Mutational analysis of a nanobody designed against a DUF2325 domain-containing protein

The target was a DUF2325 domain-containing protein from Campylobacterota.

Target sequence: MSVLVIGGDNINPIKSVLNSLGVEDILHWDARNKNSVTKKKLPDNLSCVLLLTNFLNHNAMYKFKNEAKKKNIPFVCATRNENSVLCAFCEKFGLDKDCPRKVF

Starting nanobody sequence: QVQLQESGGGLVQPGGSLRLSCAASGFTGGILSMYWVRQAPGEGREWVSVIRPYNGNTYYADSVKGRFTIARDNVKNTLYLLMDSLKSDDTAVYYCAAREVSLALRKLYYHWGQGTQVTVSS

Computed backbone of the complex, before any changes:
Amino acid sequence: MSVLVIGGDNINPIKSVLNSLGVEDILHWDARNKNSVTKKKLPDNLSCVLLLTNFLNHNAMYKFKNEAKKKNIPFVCATRNENSVLCAFCEKFGLDKDCPRKVF
Amino acid sequence: QVQLQESGGGLVQPGGSLRLSCAASGFTGGILSMYWVRQAPGEGREWVSVIRPYNGNTYYADSVKGRFTIARDNVKNTLYLLMDSLKSDDTAVYYCAAREVSLALRKLYYHWGQGTQVTVSS
Repeated sequence: MSVLVIGGDNINPIKSVLNSLGVEDILHWDARNKNSVTKKKLPDNLSCVLLLTNFLNHNAMYKFKNEAKKKNIPFVCATRNENSVLCAFCEKFGLDKDCPRKVF
Repeated sequence: QVQLQESGGGLVQPGGSLRLSCAASGFTGGILSMYWVRQAPGEGREWVSVIRPYNGNTYYADSVKGRFTIARDNVKNTLYLLMDSLKSDDTAVYYCAAREVSLALRKLYYHWGQGTQVTVSS
């Protein structure tokens, strides 16, 4: 399963949770330069796009959300935080109760 | 086909110790959590402990906190429950369980072992 992560200078804090979600092929676009990242076009064969909201402005998020919708690629919005990513993926994919709430 | 195989149960005196093992194999998706769950005679299932592989965090039921330790060996893919200061109330069948996710299939899979008996009696 291929996931493109957009935002942040690195994704080290969330690699383990993506692996626990069964994501083995992780692509990362650094969004430190907003003008440079918004020129990029989403690849066609992505399983999902993860938008890191604490590293993207609303214009960049709007652009990538619309592009993902046009390509029928699911997108997930989260902060660069393990619990935020887990919760967001579980909600998007209908996988209840693995958000960072009480385990039982 | 996921297989969870528990071992290490047995008869032990009060105050004694046991280590349960759960050999796990056959996962094709992500592993979100692994659990120990117990069922005493005539009672419902009670969660005992859980570990989240992605961050190593562990959680314990109040009834076992400070006495039991969950651990996972990622290389062997084996889950452990170290049980110390055992009491008669700990007598139960102990089950290993795992929660597997497939994002592609949008499914959660709950896997259970066959259980191993722990009996605490003088």

All structures and effects on binding described here were predicted by computation, and none was measured.

Round 1 combined G30→F in CDR1 with L103→K in CDR3, and the pair was predicted to impair binding severely. In the parent, binder G30 only grazed target residues N19 to G22, whereas binder L103 sat against a hydrophobic patch formed by target M1, L21, F89 and F93. The variant could not be placed reliably on the target. Burying a charge in that patch was a plausible cause, although the bulky ring at position 30 may also have contributed. The starting design remained the parent.

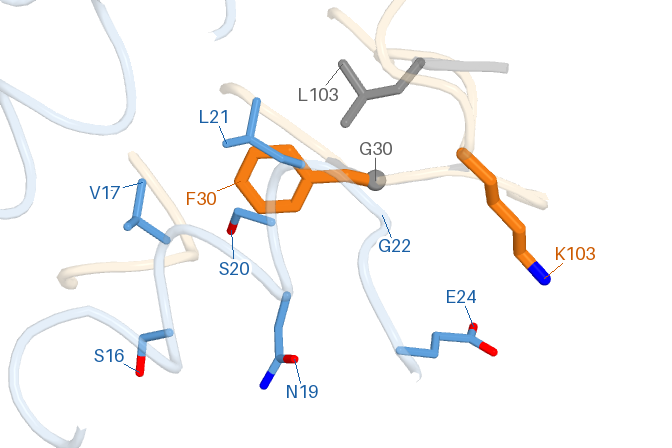
L103→K and G30→F laid onto the parent's pose near target N19, S20, L21 and G22, with old side chains in gray, new ones in orange and target residues in blue. Here and below, any dashes link polar atoms that lie close in one sampled model; the text follows the consensus of the predictions, so the two can differ.

In round 2, N55→P in CDR2 was predicted to impair binding greatly. The asparagine had made only marginal contact with target E82, so its contacts did not explain why the variant lacked a dependable binding mode. Proline restricts the backbone and removes an amide hydrogen, and it may have distorted the loop carrying the adjacent binder Y54.

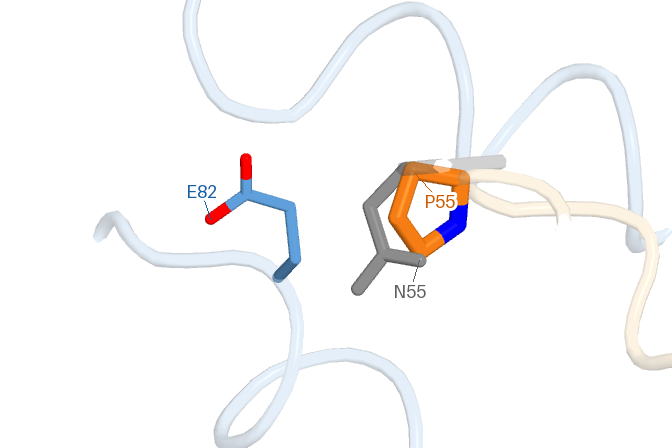
N55→P beside target E82.

Round 3 tested Y35→F in CDR1, which was predicted to impair binding. The tyrosine had rested against target F104, and with phenylalanine the arrangement of the complex became uncertain. Because the ring was retained, the result suggested a role for the hydroxyl, although the parent showed no hydrogen bond from it to the target.

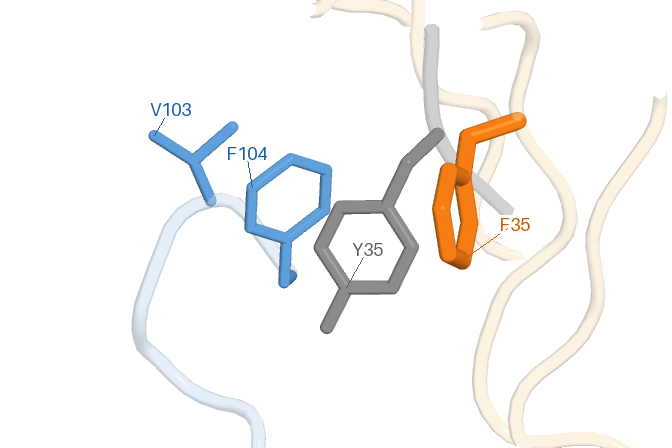
Y35→F near target V103 and F104.

Y35→L, in round 4, was predicted to impair binding sharply. Leucine offered neither the hydroxyl nor the flat ring that had met target F104, and no credible complex emerged. Together with round 3, this implied that hydrophobicity alone was insufficient at binder position 35.

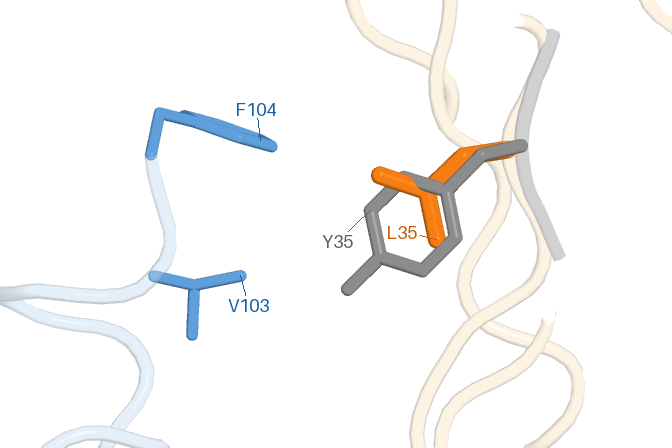
Y35→L near target V103 and F104.

Round 5 introduced Y54→Q in CDR2, with a large predicted impairment of binding. The tyrosine had lain across target S16, V17, S20, E82 and L86 and formed a hydrogen bond with target N83, bridging two helical segments. The variant had no well-defined position on the target. Glutamine can form hydrogen bonds, but probably could not replace the broad packing surface of the ring.

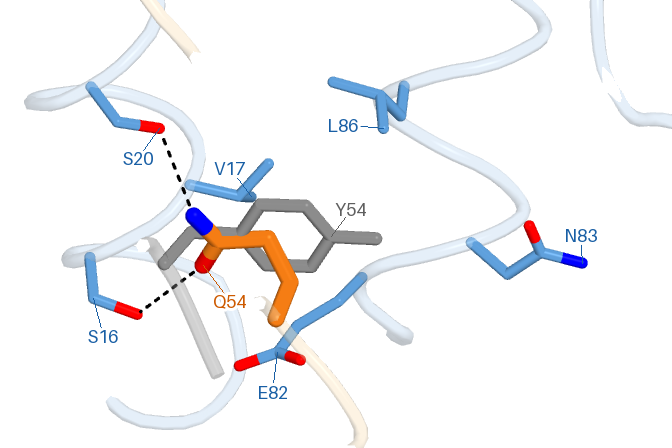
Y54→Q among target S16, V17, S20, E82, N83 and L86.

In round 6, L32→W and L103→Y together were predicted to impair binding strongly. Binder L32, in CDR1, had contacted target D98, and binder L103 had occupied the hydrophobic patch around target F89 and F93. The modelled complex was too uncertain to assign new contacts. Either aromatic side chain may have been too large for its site, but their effects could not be separated.

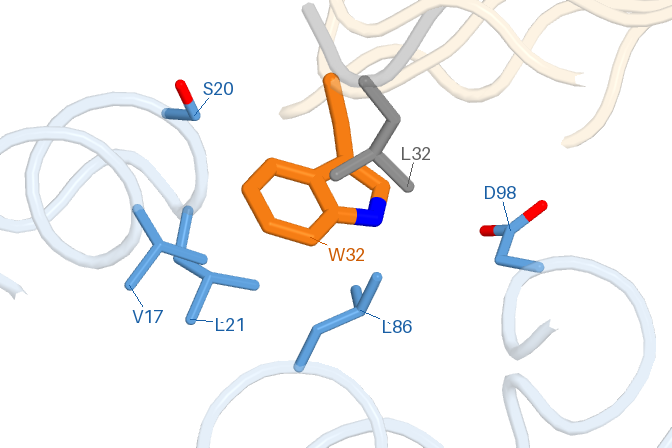
L32→W near target V17, S20, L21, L86 and D98.

Round 7 examined L32→H alone, and this too was predicted to impair binding severely. No trustworthy interface remained in which to see what replaced the contact with target D98. The position lay near target L21 and L86, so an aliphatic side chain may have suited it better than a polar ring.

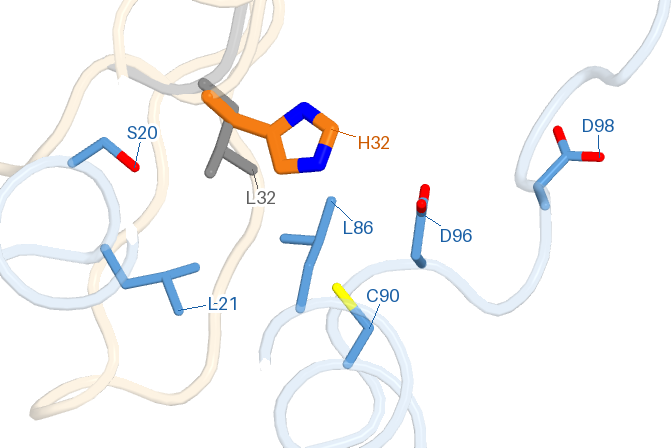
L32→H near target S20, L21, L86 and D98.

Pairing L32→H with Y35→N in round 8 was predicted to impair binding greatly. The mutations replaced the side chains that had met target D98 and F104, respectively, and left the nanobody without a clear docking position. Since L32→H had been highly unfavorable alone, the round revealed little about asparagine at position 35.

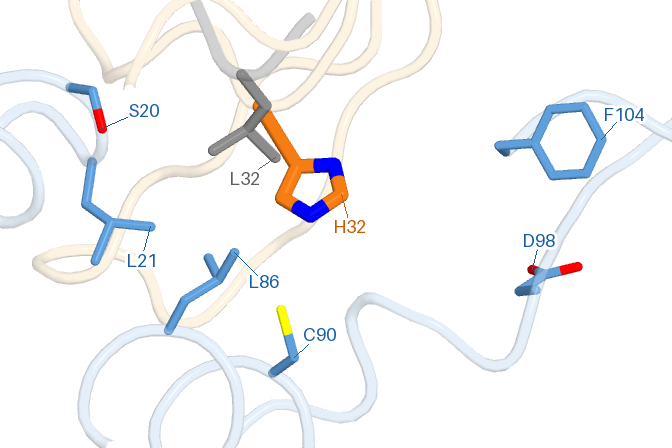
L32→H with target L21, L86, D98 and F104.

In round 9, R106→I in CDR3 was predicted to impair binding heavily. The arginine had donated a hydrogen bond to the backbone of target K92 while lying against target F93. The variant yielded no reliable complex. Isoleucine is short, branched and nonpolar, so it presumably lacked the reach for this site as well as the means to bond to a backbone carbonyl.

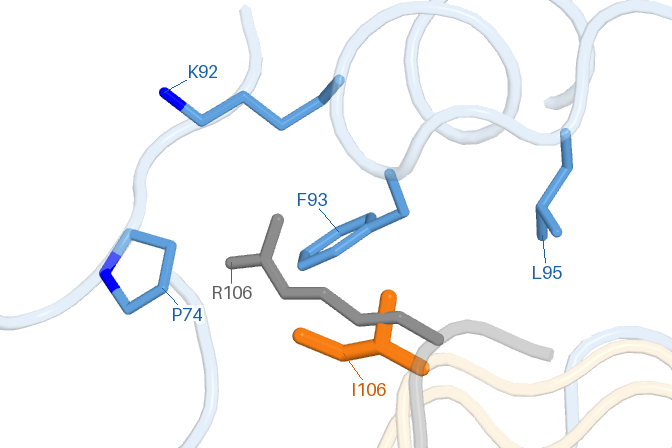
R106→I near target P74, K92, F93 and L95.

Round 10 made two CDR2 mutations, V50→L and N55→R, which were predicted to impair binding severely. Binder V50 had touched target V103, and binder N55 had lain at the edge of target E82. Although arginine could in principle pair with that glutamate, the prediction did not settle on a bound arrangement. Both side chains grew, and crowding at either position was possible.

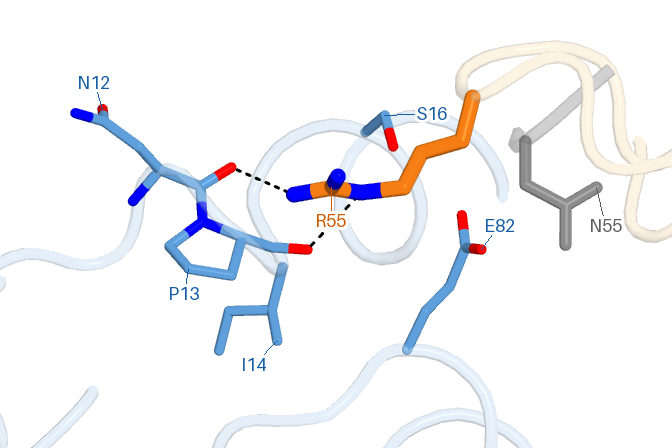
N55→R near target N12, P13, I14, S16 and E82.

For R52→V with R106→L, in round 11, the prediction was again greatly impaired binding. Binder R52, in CDR2, had hydrogen-bonded to the backbone of target R101, and binder R106 to that of target K92. Neither new side chain could make such a bond, and the variant's placement was unresolved. The result agreed with round 9 but did not isolate either mutation. The starting design was still the parent.

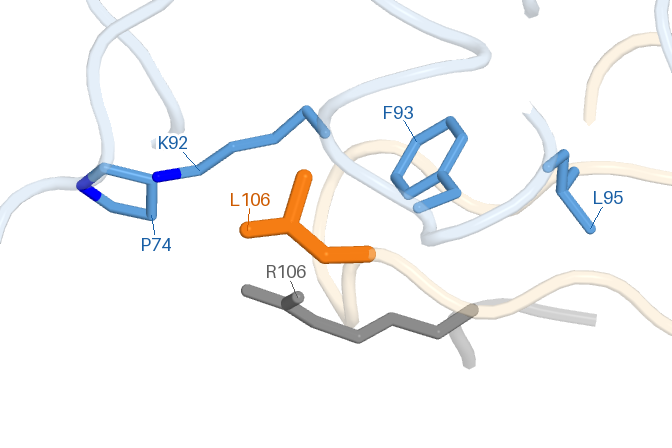
R106→L near target P74, K92, F93 and L95.

Round 12 reversed a charge in CDR3 with R99→E, which was predicted to improve binding. The arginine had formed a salt bridge with target D98, and the glutamate formed one with the neighboring target K97 instead. Binder L32 also gained packing against K97, while binder Y54 lost its packing against target S20. This target loop offered both charges, and the lysine may have been the better partner because its long side chain allowed both an ion pair and nonpolar contact. The variant became the parent.

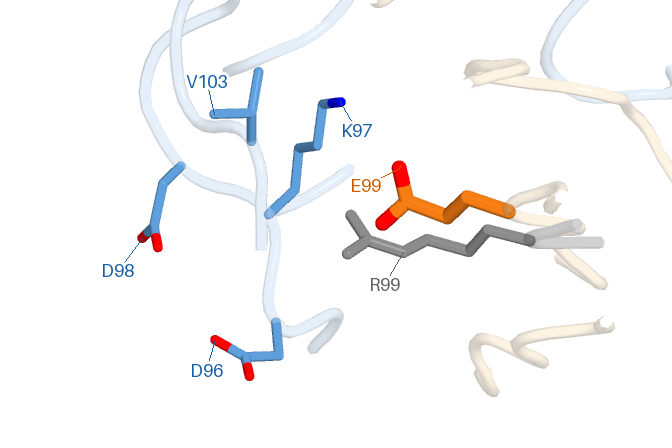
R99→E near target D96, K97, D98 and V103.

In round 13, S33→D in CDR1 was predicted to improve binding further. The serine had made no persistent contact with the target, whereas the aspartate formed a salt bridge with target K97. In addition, binder L32 gained contact with target L86, and binder Y54 regained target S20. Carboxylates from CDR1 and CDR3 probably cooperated in holding the same lysine. The mutation was carried forward with R99→E.

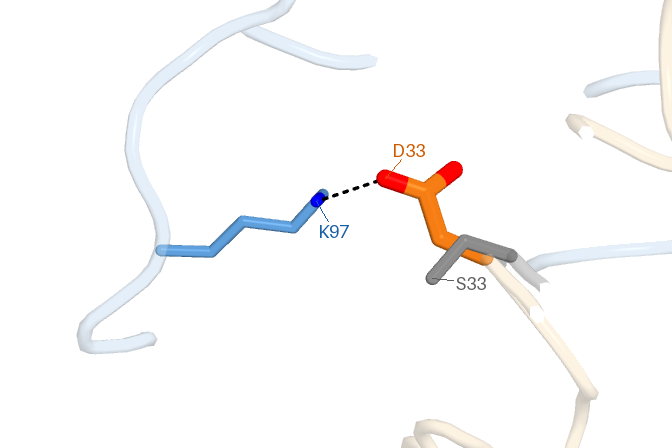
S33→D beside target K97.

V101→F, in round 14, was predicted to impair binding sharply. This CDR3 valine had fitted against target L21 and L95, and the phenylalanine variant could not be docked with confidence. Both side chains are hydrophobic, so the likely problem was size, with too little room for a ring between the two leucines. The valine was retained.

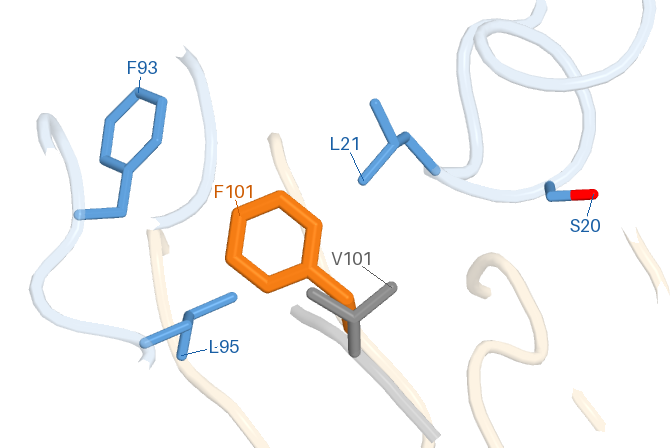
V101→F near target S20, L21, F93 and L95.

Round 15 tested S102→L in CDR3, which was predicted to leave binding essentially unchanged. Neither serine nor leucine made lasting contact with the target. Although flanked by two interface residues, this side chain presumably pointed away from the target, where added hydrophobic surface offered nothing. The parent was kept.

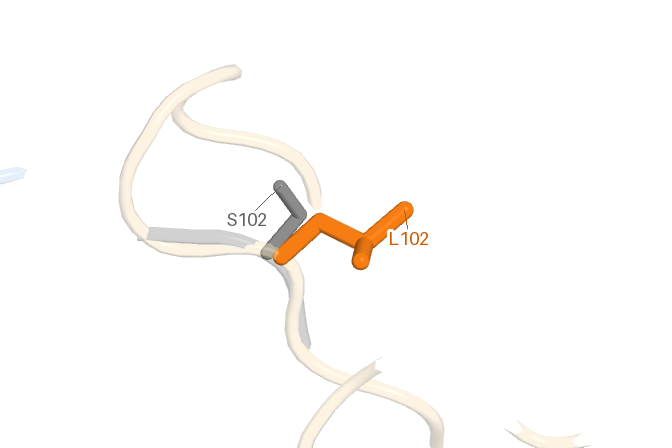
S102→L, with no target residue close enough to be drawn.

In round 16, L32→F and Y54→L were jointly predicted to impair binding severely. In this parent, binder L32 contacted target S20, L86 and K97, and binder Y54 spanned target S16, V17, S20, E82 and L86. The variant gave no convincing bound structure. The outcome was consistent with earlier rounds that placed a ring at position 32 or removed the one at 54, but it could not be assigned to either mutation, and neither was kept.

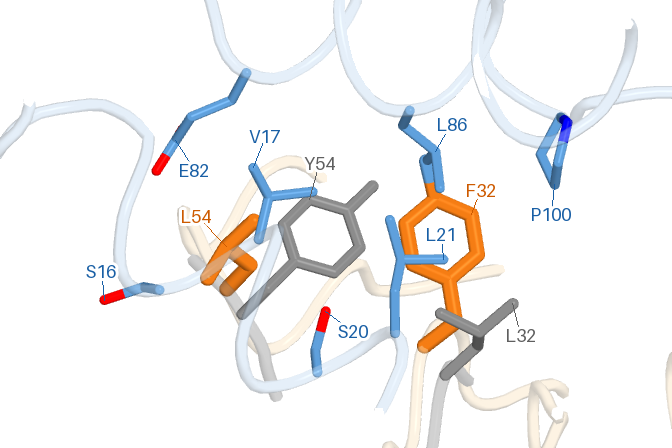
Y54→L and L32→F near target S16, V17, S20, L21, E82 and L86.

Round 17 combined R52→L and P53→T in CDR2, and the pair was predicted to improve binding. By this stage binder R52 no longer showed its original backbone hydrogen bond and merely brushed target P100 and F104, whereas the leucine packed against target R101. Binder P53 had scarcely reached target S20, but the threonine formed a hydrogen bond with it. Elsewhere, binder Y35 gained a hydrogen bond to target R101, and binder Y54 gained a hydrogen bond and packing with target N83 while losing packing against target S16 and S20. Binder L32 lost contact with target L86. Removing a positive charge near target R101 and adding a polar partner for S20 may both have helped, but neither was tested alone. Both mutations were retained.

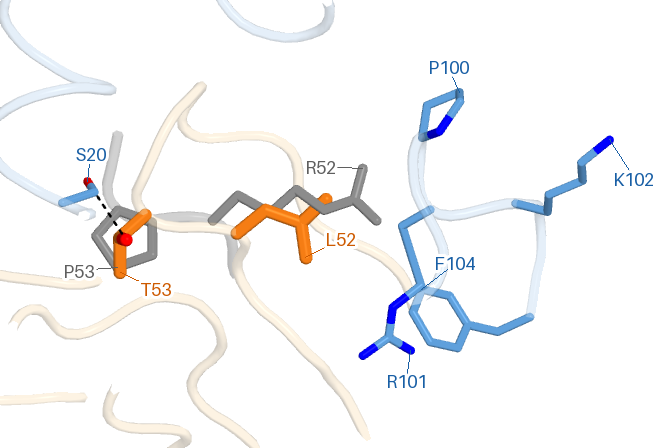
R52→L and P53→T near target S20, P100, R101, K102 and F104.

The round 17 variant was the best design overall. It carried S33→D, R52→L, P53→T and R99→E, had a confidently modelled interface, and was predicted to bind far better than the starting nanobody.

Final nanobody sequence: QVQLQESGGGLVQPGGSLRLSCAASGFTGGILDMYWVRQAPGEGREWVSVILTYNGNTYYADSVKGRFTIARDNVKNTLYLLMDSLKSDDTAVYYCAAEEVSLALRKLYYHWGQGTQVTVSS

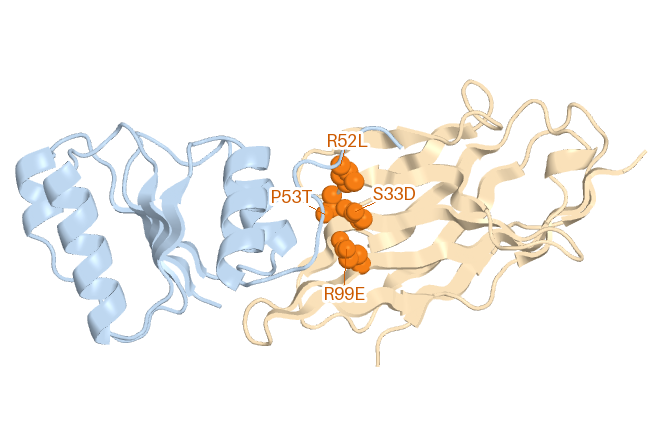
The final complex, with the target in pale blue, the binder in pale orange and side chains that differ from the start as orange spheres.

Taken together, the predictions favored acidic side chains facing the target's basic loop residues, with binder D33 and E99 both pairing with target K97 and D33 also reaching target R101. Nearby, they favored tyrosine at binder position 35 and, as a pair, leucine at 52 and threonine at 53. On the target's helices, the preferred arrangement was a tyrosine at binder position 54 covering target V17, E82, N83 and L86, and an arginine at 106 reaching the backbone of target K92. Aliphatic residues at binder positions 101 and 103 covered the hydrophobic surface of target M1, L21, F89, F93 and L95, while binder L32 lay against target S20 and K97. Binder I31, W47 and L108 also made contacts but were not varied, and position 102 tolerated leucine without benefit. The predictions argued against rings at binder positions 32 and 101, proline at 55, and the tested replacements of Y35, Y54 and R106. Charge or extra bulk at binder position 103 also appeared unfavorable, although that evidence came only from paired mutations.